# Side-chain requirements for a minibinder against a Pseudomonadota orphan protein

The surface covered by the binder ran from a helical patch bearing histidine and arginine, across partly hydrophobic strands, to the neighbouring loops. It belonged to an orphan protein from Pseudomonadota, possibly a single domain of it, and the 76-residue minibinder met it with its second and third helices. All structures were models, and effects on binding were predicted from their interfaces rather than measured.

Target sequence: MKLINSVIYSSFISYLFISATQAAADPICDVTAQSFAHIQQRHCTAGVQASQFLPQYCATIQDAQQFCEQVQNATNKSRTVQPDSRIRYDANLGMVVGTQQEKCARLIIKPNGEVVTQFPELNGAPGNCF

Starting binder: QQQQELERLARELQQLIDRKARRYARQQNYTAFQQYDIEEDLGHARYYLQKGRRAGDPDRARAYYEKGLKILRQAQ

Structure prediction before any mutation:
């Protein structure tokens, strides 16, 4: 009867493992024409005081799309679900991405994956980059 | 004189941070873009206030305070 207990235990562990590890993956970020225009105007425009991307990260919508995927795929990141269900990523990308030598970035997506914004983030800013 | 000017800049930046934070907290018709832009601007202004207070060099402290002020004055 020892084998029956082992099978039950194995089934229970598999069930718990599925429950613990099968939380829905975040949707792949999606830079829309509207969000790209916003990102470009605020973070890729000379004279604007907000943080500024190096040009290769926002010259085209494809550049912005590749960047948000880099943030989502970064191993050195934190993830916060906001009260309105938006998902915030704060990532240390290990390379300079902004004109003030920023190596970190913040990405905010809606639950459906739509990008709200992304920008270079200051290293060592409180709560922002590790 | 330089110390008094630095103290004035720090107070001005702190006051502007507090006013914009209170306005943001009371206003409810912001778009999602506006919400994150305001939160970003406040966060960076607080960062520069902190950097200015910790700077040992008065010229660097002034530059930090002035950057924080520029961010918030340009912000809506």
């Amino acid at each position: 009867m020892k084998l029956i207990n082992s099978v039950i235990y194995s089934s229970f562990i598999s069930y718990l493992f599925i429950s613990a590890t099968q939380a829905a993956a975040d949707p792949i970020c999606d830079v829309t024409a509207q969000s790209f225009a916003h990102i470009q105007q605020r973070h890729c425009t000379a004279g604007v005081q907000a943080s500024q991307f190096l040009p290769q990260y926002c010259a085209t919508i494809q550049d912005a799309q590749q960047f948000c995927e880099q943030v989502q795929n970064a191993t050195n990141k934190s993830r916060t679900v906001q009260p309105d269900s938006r998902i915030r990523y704060d990532a240390n990308l290990g390379m300079v991405v902004g004109t003030q030598q920023e190596k970190c970035a913040r990405l905010i997506i809606k639950p459906n994956g739509e990008v709200v914004t992304q920008f270079p983030e200051l290293n060592g800013a409180p709560g922002n980059c590790f | 004189q330089q110390q008094q000017e630095l103290e004035r800049l720090a107070r001005e930046l702190q006051q502007l941070i507090d006013r914009k934070a209170r306005r943001y907290a009371r206003q409810q018709n912001y778009t999602a873009f506006q919400q994150y832009d305001i939160e970003e601007d406040l966060g960076h202004a607080r960062y520069y206030l902190q950097k200015g207070r910790r700077a040992g060099d008065p010229d660097r402290a002034r530059a930090y305070y002035e950057k924080g002020l520029k961010i918030l004055r340009q912000a809506q």

Each step altered the baseline, the best design up to that point. All substitutions were in the binder.

## 1. Positions 33, 37, 40 and 50

Phenylalanine 33 was changed to isoleucine, aspartate 37 to serine, glutamate 40 to isoleucine and glutamine 50 to glutamate. Phe33 had rested on target Gln34, His38 and Val116, both acids had paired with target Arg42, and Gln50 had made no lasting contact. The variant was predicted to bind worse. It could not be placed reliably, perhaps because it offered the arginine less negative charge.

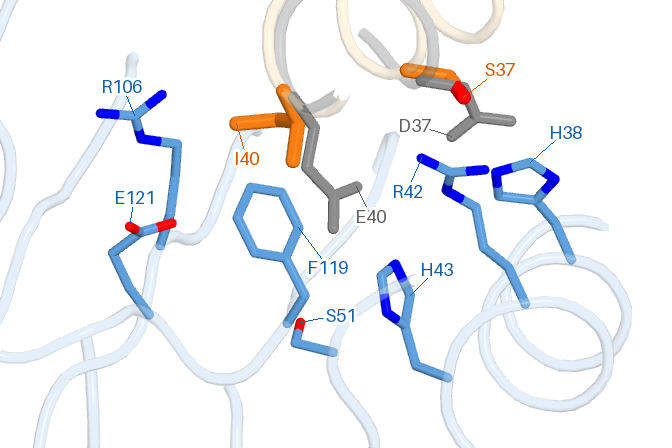
Glutamate 40 to isoleucine and aspartate 37 to serine are overlaid on the baseline pose near His38 and Arg42, with old side chains gray, new ones orange and target residues blue. The close-ups each come from a single predicted structure, whose polar contacts are dashed; only those that persist from model to model count as bonds in the text.

## 2. Positions 33, 37, 40 and 67

Phenylalanine 33 went to leucine, aspartate 37 to glutamate, glutamate 40 to aspartate and lysine 67 to histidine. Asp37 had hydrogen-bonded to target His38, and Lys67 to target Gln49. The calculation disfavored the set. No dependable pose emerged although both acids kept their charge, suggesting that their reach mattered too.

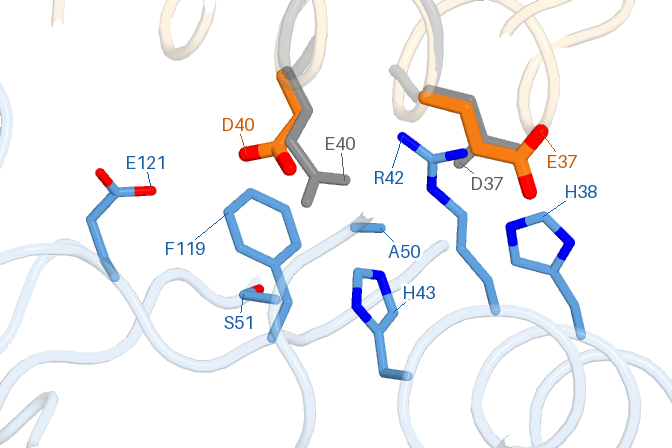
Glutamate 40 to aspartate and aspartate 37 to glutamate are overlaid on the baseline pose near target His38 and Arg42.

## 3. Positions 33, 36, 37 and 40

This step changed phenylalanine 33 to valine, tyrosine 36 to lysine, aspartate 37 to glycine and glutamate 40 to aspartate. Tyr36 had lain against target Arg86, Ile108 and Val116. These substitutions were predicted to impair binding, and the pose was uncertain. Lysine may have repelled Arg86, while glycine removed an acid and could have loosened the helix.

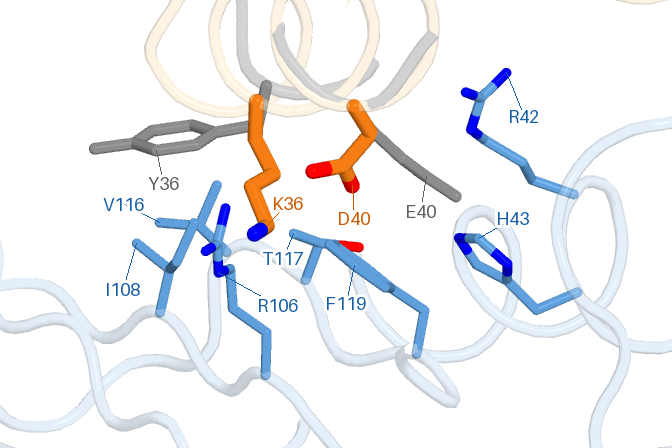
Tyrosine 36 to lysine and glutamate 40 to aspartate are overlaid on the baseline pose near target Arg42, Ile108 and Val116.

## 4. Positions 33 and 47

Phenylalanine 33 was changed to alanine and tyrosine 47, which had covered target Leu122, Ala125 and Pro126, to lysine. Predicted binding was essentially unchanged, and the baseline stayed. Ala33 still touched target His38, but Lys47 found no steady partner and binder Tyr36 lost target Val116. Neither replaced ring appeared essential here.

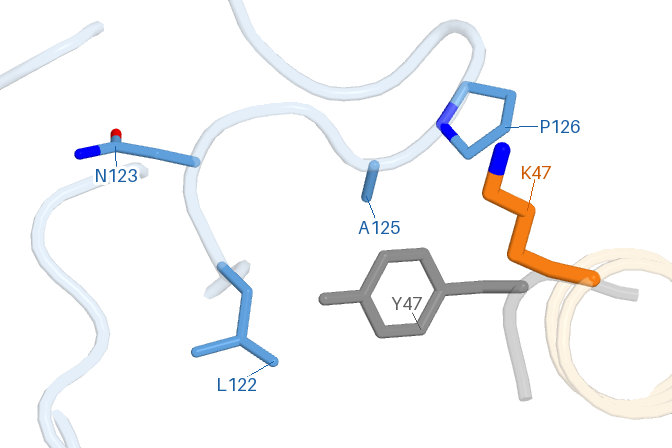
Tyrosine 47 to lysine is shown beside target Leu122, Ala125 and Pro126.

## 5. Positions 44 and 67

Histidine 44 became methionine and lysine 67 became aspartate. They had hydrogen-bonded to target Glu121 and Gln49, respectively. The pair was disfavored by the calculation and gave no trustworthy pose. Methionine could not supply histidine's hydrogen bond, but the charge reversal may equally have been responsible.

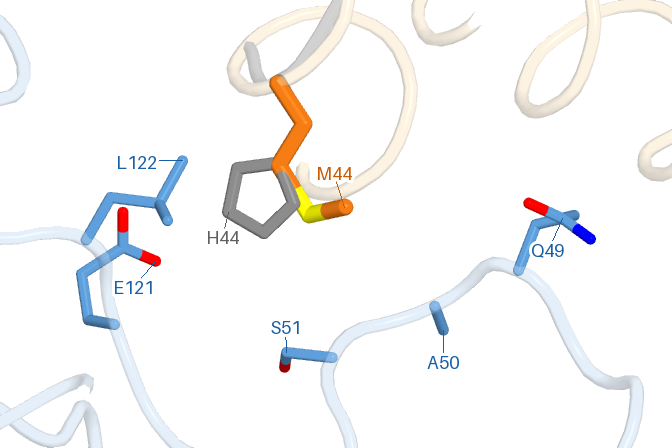
Histidine 44 to methionine is overlaid on the baseline pose near target Glu121 and Leu122.

## 6. Positions 33 and 71

Phenylalanine 33, beside target His38 and Val116, was changed to glutamine, and isoleucine 71, which had only grazed target Gln49, to leucine. Together they were predicted to improve binding and were carried forward. Gln33 hydrogen-bonded to His38 and the Val116 backbone, and Leu71 settled against Gln49, although binder Tyr47 lost target Ala125. Either the polar bonds or the closer packing could have produced the gain.

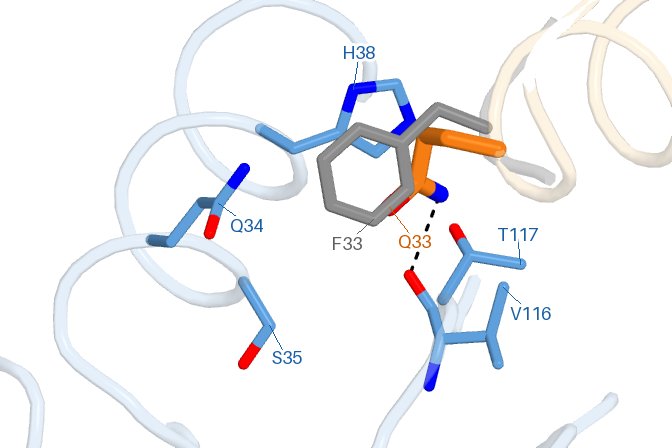
Phenylalanine 33 to glutamine is shown with target Gln34, His38 and Val116.

## 7. Positions 36 and 70

Tyrosine 36 was changed to tryptophan and lysine 70 to tyrosine. In the new baseline, Tyr36 had also touched target Gln82 and hydrogen-bonded to Asp84, while Lys70 had leaned on target Gln49. Predicted binding was much worse, with no reliable placement. Either bulky ring may have crowded its site.

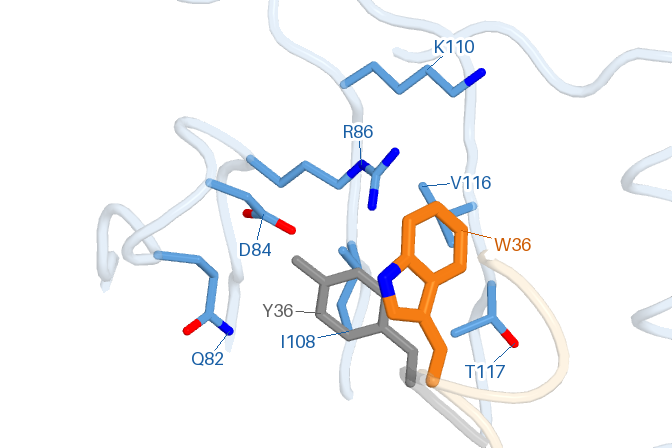
Tyrosine 36 to tryptophan is overlaid on the baseline pose near target Asp84, Arg86 and Ile108.

## 8. Positions 33, 37, 40 and 41

Glutamine 33 went to methionine, aspartate 37 to glutamate, glutamate 40 to glutamine and aspartate 41 to threonine. Gln33 had bonded to target His38, and each acid had formed a salt bridge with target Arg42. The calculation strongly disfavored the variant, leaving its pose unresolved. Neutralizing much of the acidic cluster was a plausible cause.

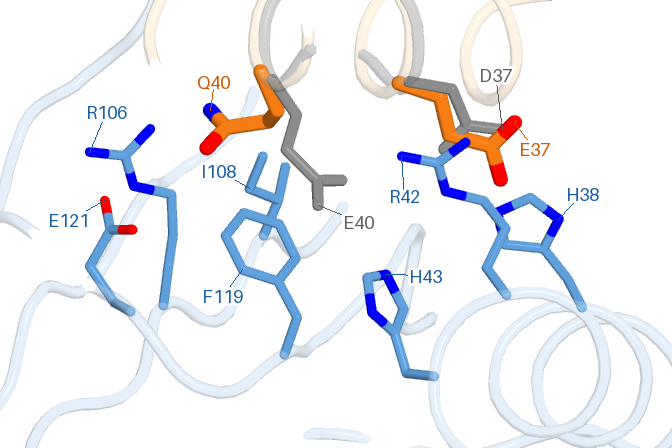
Glutamate 40 to glutamine and aspartate 37 to glutamate are overlaid on the baseline pose near target His38 and Arg42.

## 9. Positions 40 and 41

Glutamate 40 was changed to serine and aspartate 41 to glutamate. Besides pairing with target Arg42, Glu40 had rested on target Phe119. The substitutions were predicted to impair binding severely, and no clear pose remained. Serine lacked charge and length, and a longer neighbouring acid apparently could not compensate.

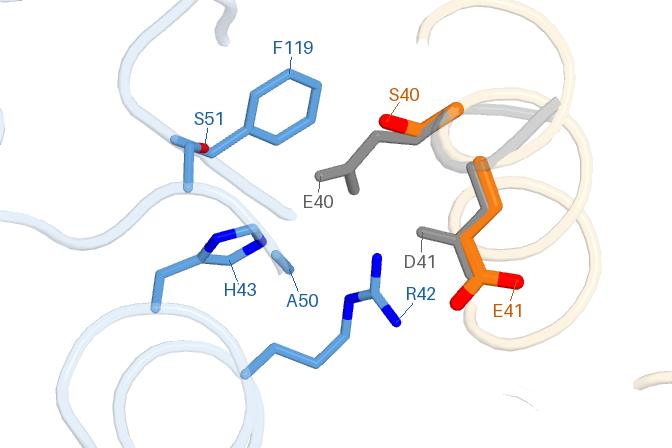
Glutamate 40 to serine and aspartate 41 to glutamate are overlaid on the baseline pose near target Arg42 and Phe119.

## 10. Positions 40 and 48

Glutamate 40, the partner of target Arg42 and Phe119, became leucine, and tyrosine 48, which had touched target Leu122, became threonine. This design was predicted to bind far worse, and its placement was doubtful. Leucine could offer packing but no salt bridge, and threonine was perhaps too short to reach Leu122.

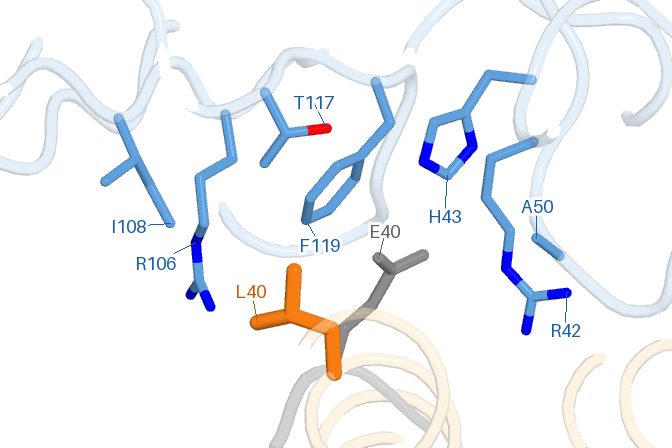
Glutamate 40 to leucine is shown with target Arg42, His43 and Phe119.

## 11. Positions 41, 48, 70 and 74

The substitutions were aspartate 41 to glutamate, tyrosine 48 to valine, lysine 70 to glutamate and glutamine 74 to threonine. The first three had contacted target Arg42, Leu122 and Gln49, respectively, and Gln74 had hydrogen-bonded to the backbone of target Gly47 and Gln49. The set was heavily disfavored by the calculation. No pose was convincing, although threonine's shorter reach to that loop could have contributed.

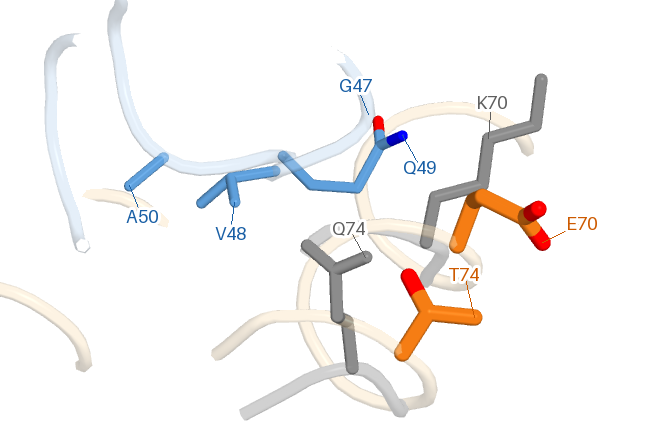
Glutamine 74 to threonine and lysine 70 to glutamate are overlaid on the baseline pose near target Gly47, Val48 and Gln49.

## 12. Positions 37 and 41

Aspartate 37 was changed to asparagine and aspartate 41 to glutamate. Both had paired with target Arg42. Although chemically modest, the changes were predicted to impair binding greatly, and the binder had no settled position. The site seemed sensitive to charge at 37, length at 41, or both.

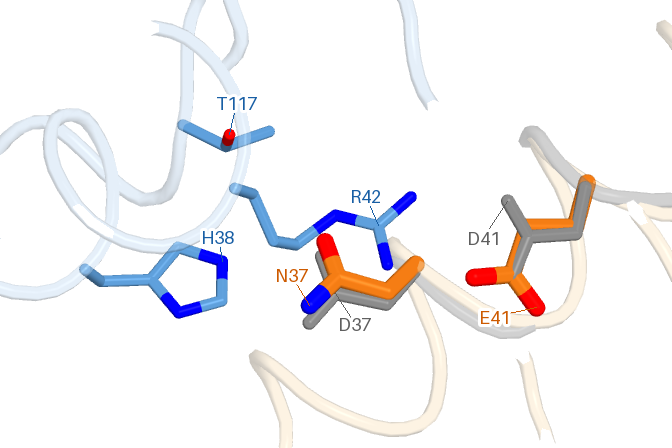
Aspartate 37 to asparagine and aspartate 41 to glutamate are overlaid on the baseline pose near target His38 and Arg42.

## 13. Positions 33 and 40

Glutamine 33, which had bonded to target His38 and Val116, went to glutamate, and glutamate 40, beside target Arg42, to alanine. The variant was predicted to bind worse and lacked a credible pose. Glutamate could not donate a hydrogen bond to the Val116 backbone, and alanine could not engage the arginine; either loss may have mattered.

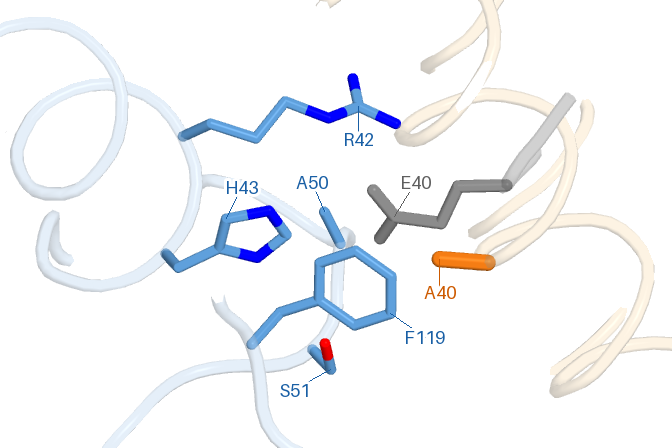
Glutamate 40 to alanine is shown with target Arg42, His43 and Phe119.

## 14. Positions 36, 44, 70 and 73

Tyrosine 36 was changed to glutamate, histidine 44 to asparagine, lysine 70 to histidine and arginine 73 to glutamine. Tyr36 had covered the strands around target Arg86, His44 had met target Phe119, Glu121 and Leu122, Lys70 had touched target Gln49, and Arg73 had lacked a regular partner. The calculation strongly favored this design, which became the baseline.

Glu36 formed a salt bridge with Arg86, hydrogen-bonded to target Gln82 and packed against target Ile108 and Thr117. His70 hydrogen-bonded to Gln49, whereas Asn44 only brushed target Asn123 and Gln73 stayed unengaged. Binder Ala32 and Gln35 gained contact with Arg86, and Gln33 traded its hydrogen bond to target His38 for one to Gln34. Charge pairing at Arg86 was an attractive explanation, but it was not tested alone.

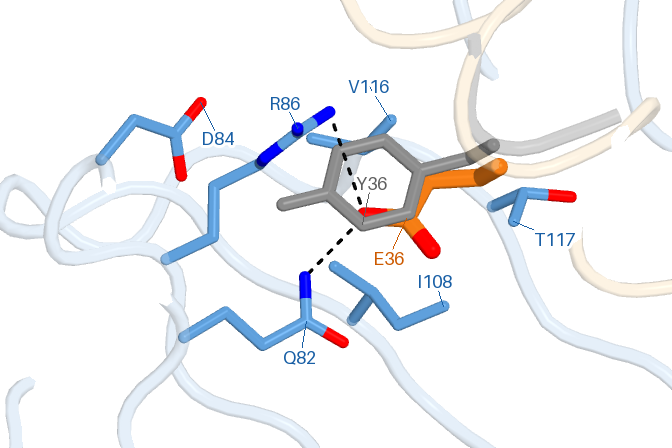
Tyrosine 36 to glutamate is shown with target Gln82, Arg86 and Ile108.

## 15. Positions 35 and 44

Glutamine 35, which had hydrogen-bonded to target Arg86, became lysine, and asparagine 44, at the fringe of target Asn123, reverted to histidine. The result was predicted to bind better and was kept. Lys35 scarcely met Arg86, but His44 regained its packing on target Phe119 and Leu122 and its bond to Glu121. Binder Glu40 added a hydrogen bond to target His43, and Tyr47 reached target Phe130. The restored ring was the likelier contributor, though lysine's share remained unknown.

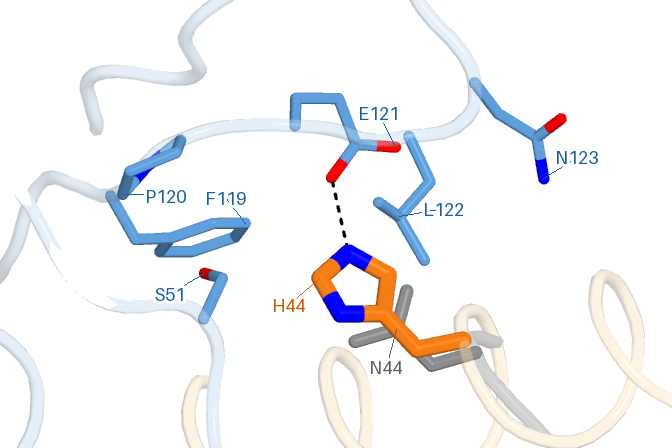
Asparagine 44 to histidine is shown with target Phe119, Glu121 and Leu122.

## 16. Positions 40 and 71

Glutamate 40 was changed to arginine and leucine 71 to valine. Glu40 had engaged target Arg42, His43 and Phe119, and Leu71 target Gln49 and Ala50. Predicted binding was far worse, with no dependable pose. The new arginine probably repelled Arg42, and valine may have fallen short of the loop.

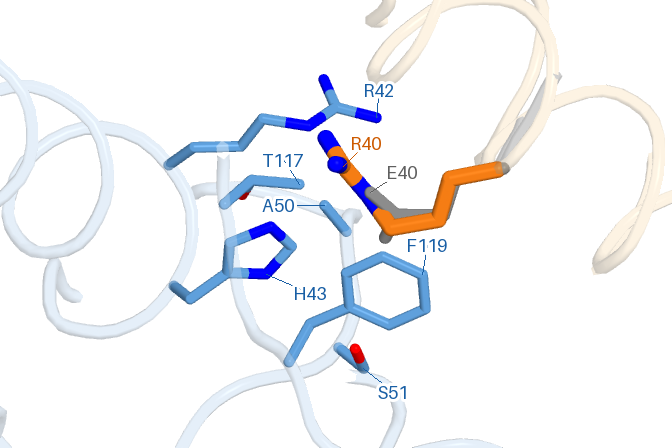
Glutamate 40 to arginine is overlaid on the baseline pose near target Arg42, His43 and Phe119.

## 17. Positions 40 and 47

Glutamate 40, paired with target Arg42, went to aspartate, and tyrosine 47, against target Leu122, Asn123 and Phe130, to glutamine. The calculation sharply disfavored the pair, and the pose was uncertain. Since losing the Tyr47 ring had been tolerated in step 4, suspicion fell on the shorter acid, although the ring's contacts had since changed.

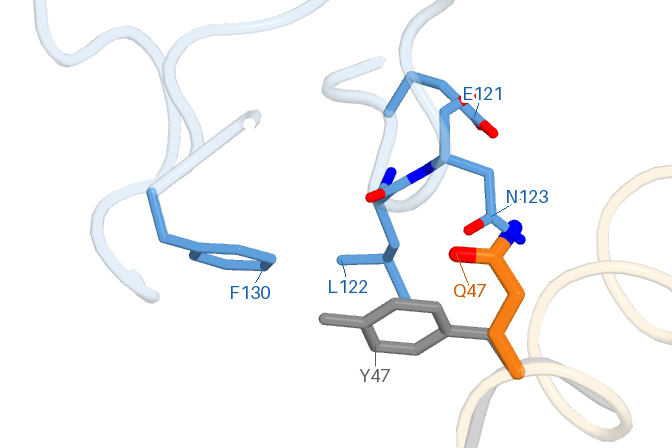
Tyrosine 47 to glutamine is overlaid on the baseline pose near target Leu122, Asn123 and Phe130.

## The resulting design and the target's preferences

The best design came from step 15. It had a confidently modelled interface and was predicted to bind far better than the start, retaining Gln33, Lys35, Glu36, His70, Leu71 and Gln73 as its substitutions.

Final binder: QQQQELERLARELQQLIDRKARRYARQQNYTAQQKEDIEEDLGHARYYLQKGRRAGDPDRARAYYEKGLHLLQQAQ

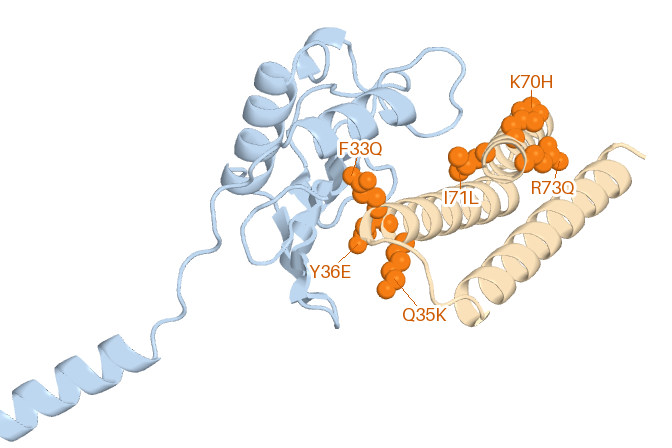
The final complex is shown with the target pale blue, the binder pale orange and side chains differing from the start as orange spheres.

The predictions favored an acidic second helix, with Asp37, Glu40 and Asp41 around target Arg42 and Glu36 facing target Arg86. Beside this core, they favored glutamine at 33 to bond with the target's Val116 backbone, and histidine at 44 to combine packing on target Phe119 and Leu122 with a bond to Glu121. Binder Tyr47 and Tyr48 covered Leu122, although the former was dispensable early on. On the third helix, His70, Leu71 and Gln74 supplied packing and backbone hydrogen bonds to the target's Gln49 loop.

Because substitutions always came in groups, these preferences remained inferences. The clearest thing to avoid was disturbing the acids at 37, 40 and 41: every variant that did so was disfavored, even when the charge was conserved. Variants with lysine or tryptophan at 36, or with small branched residues at 48, 71 or 74, were also predicted to bind worse.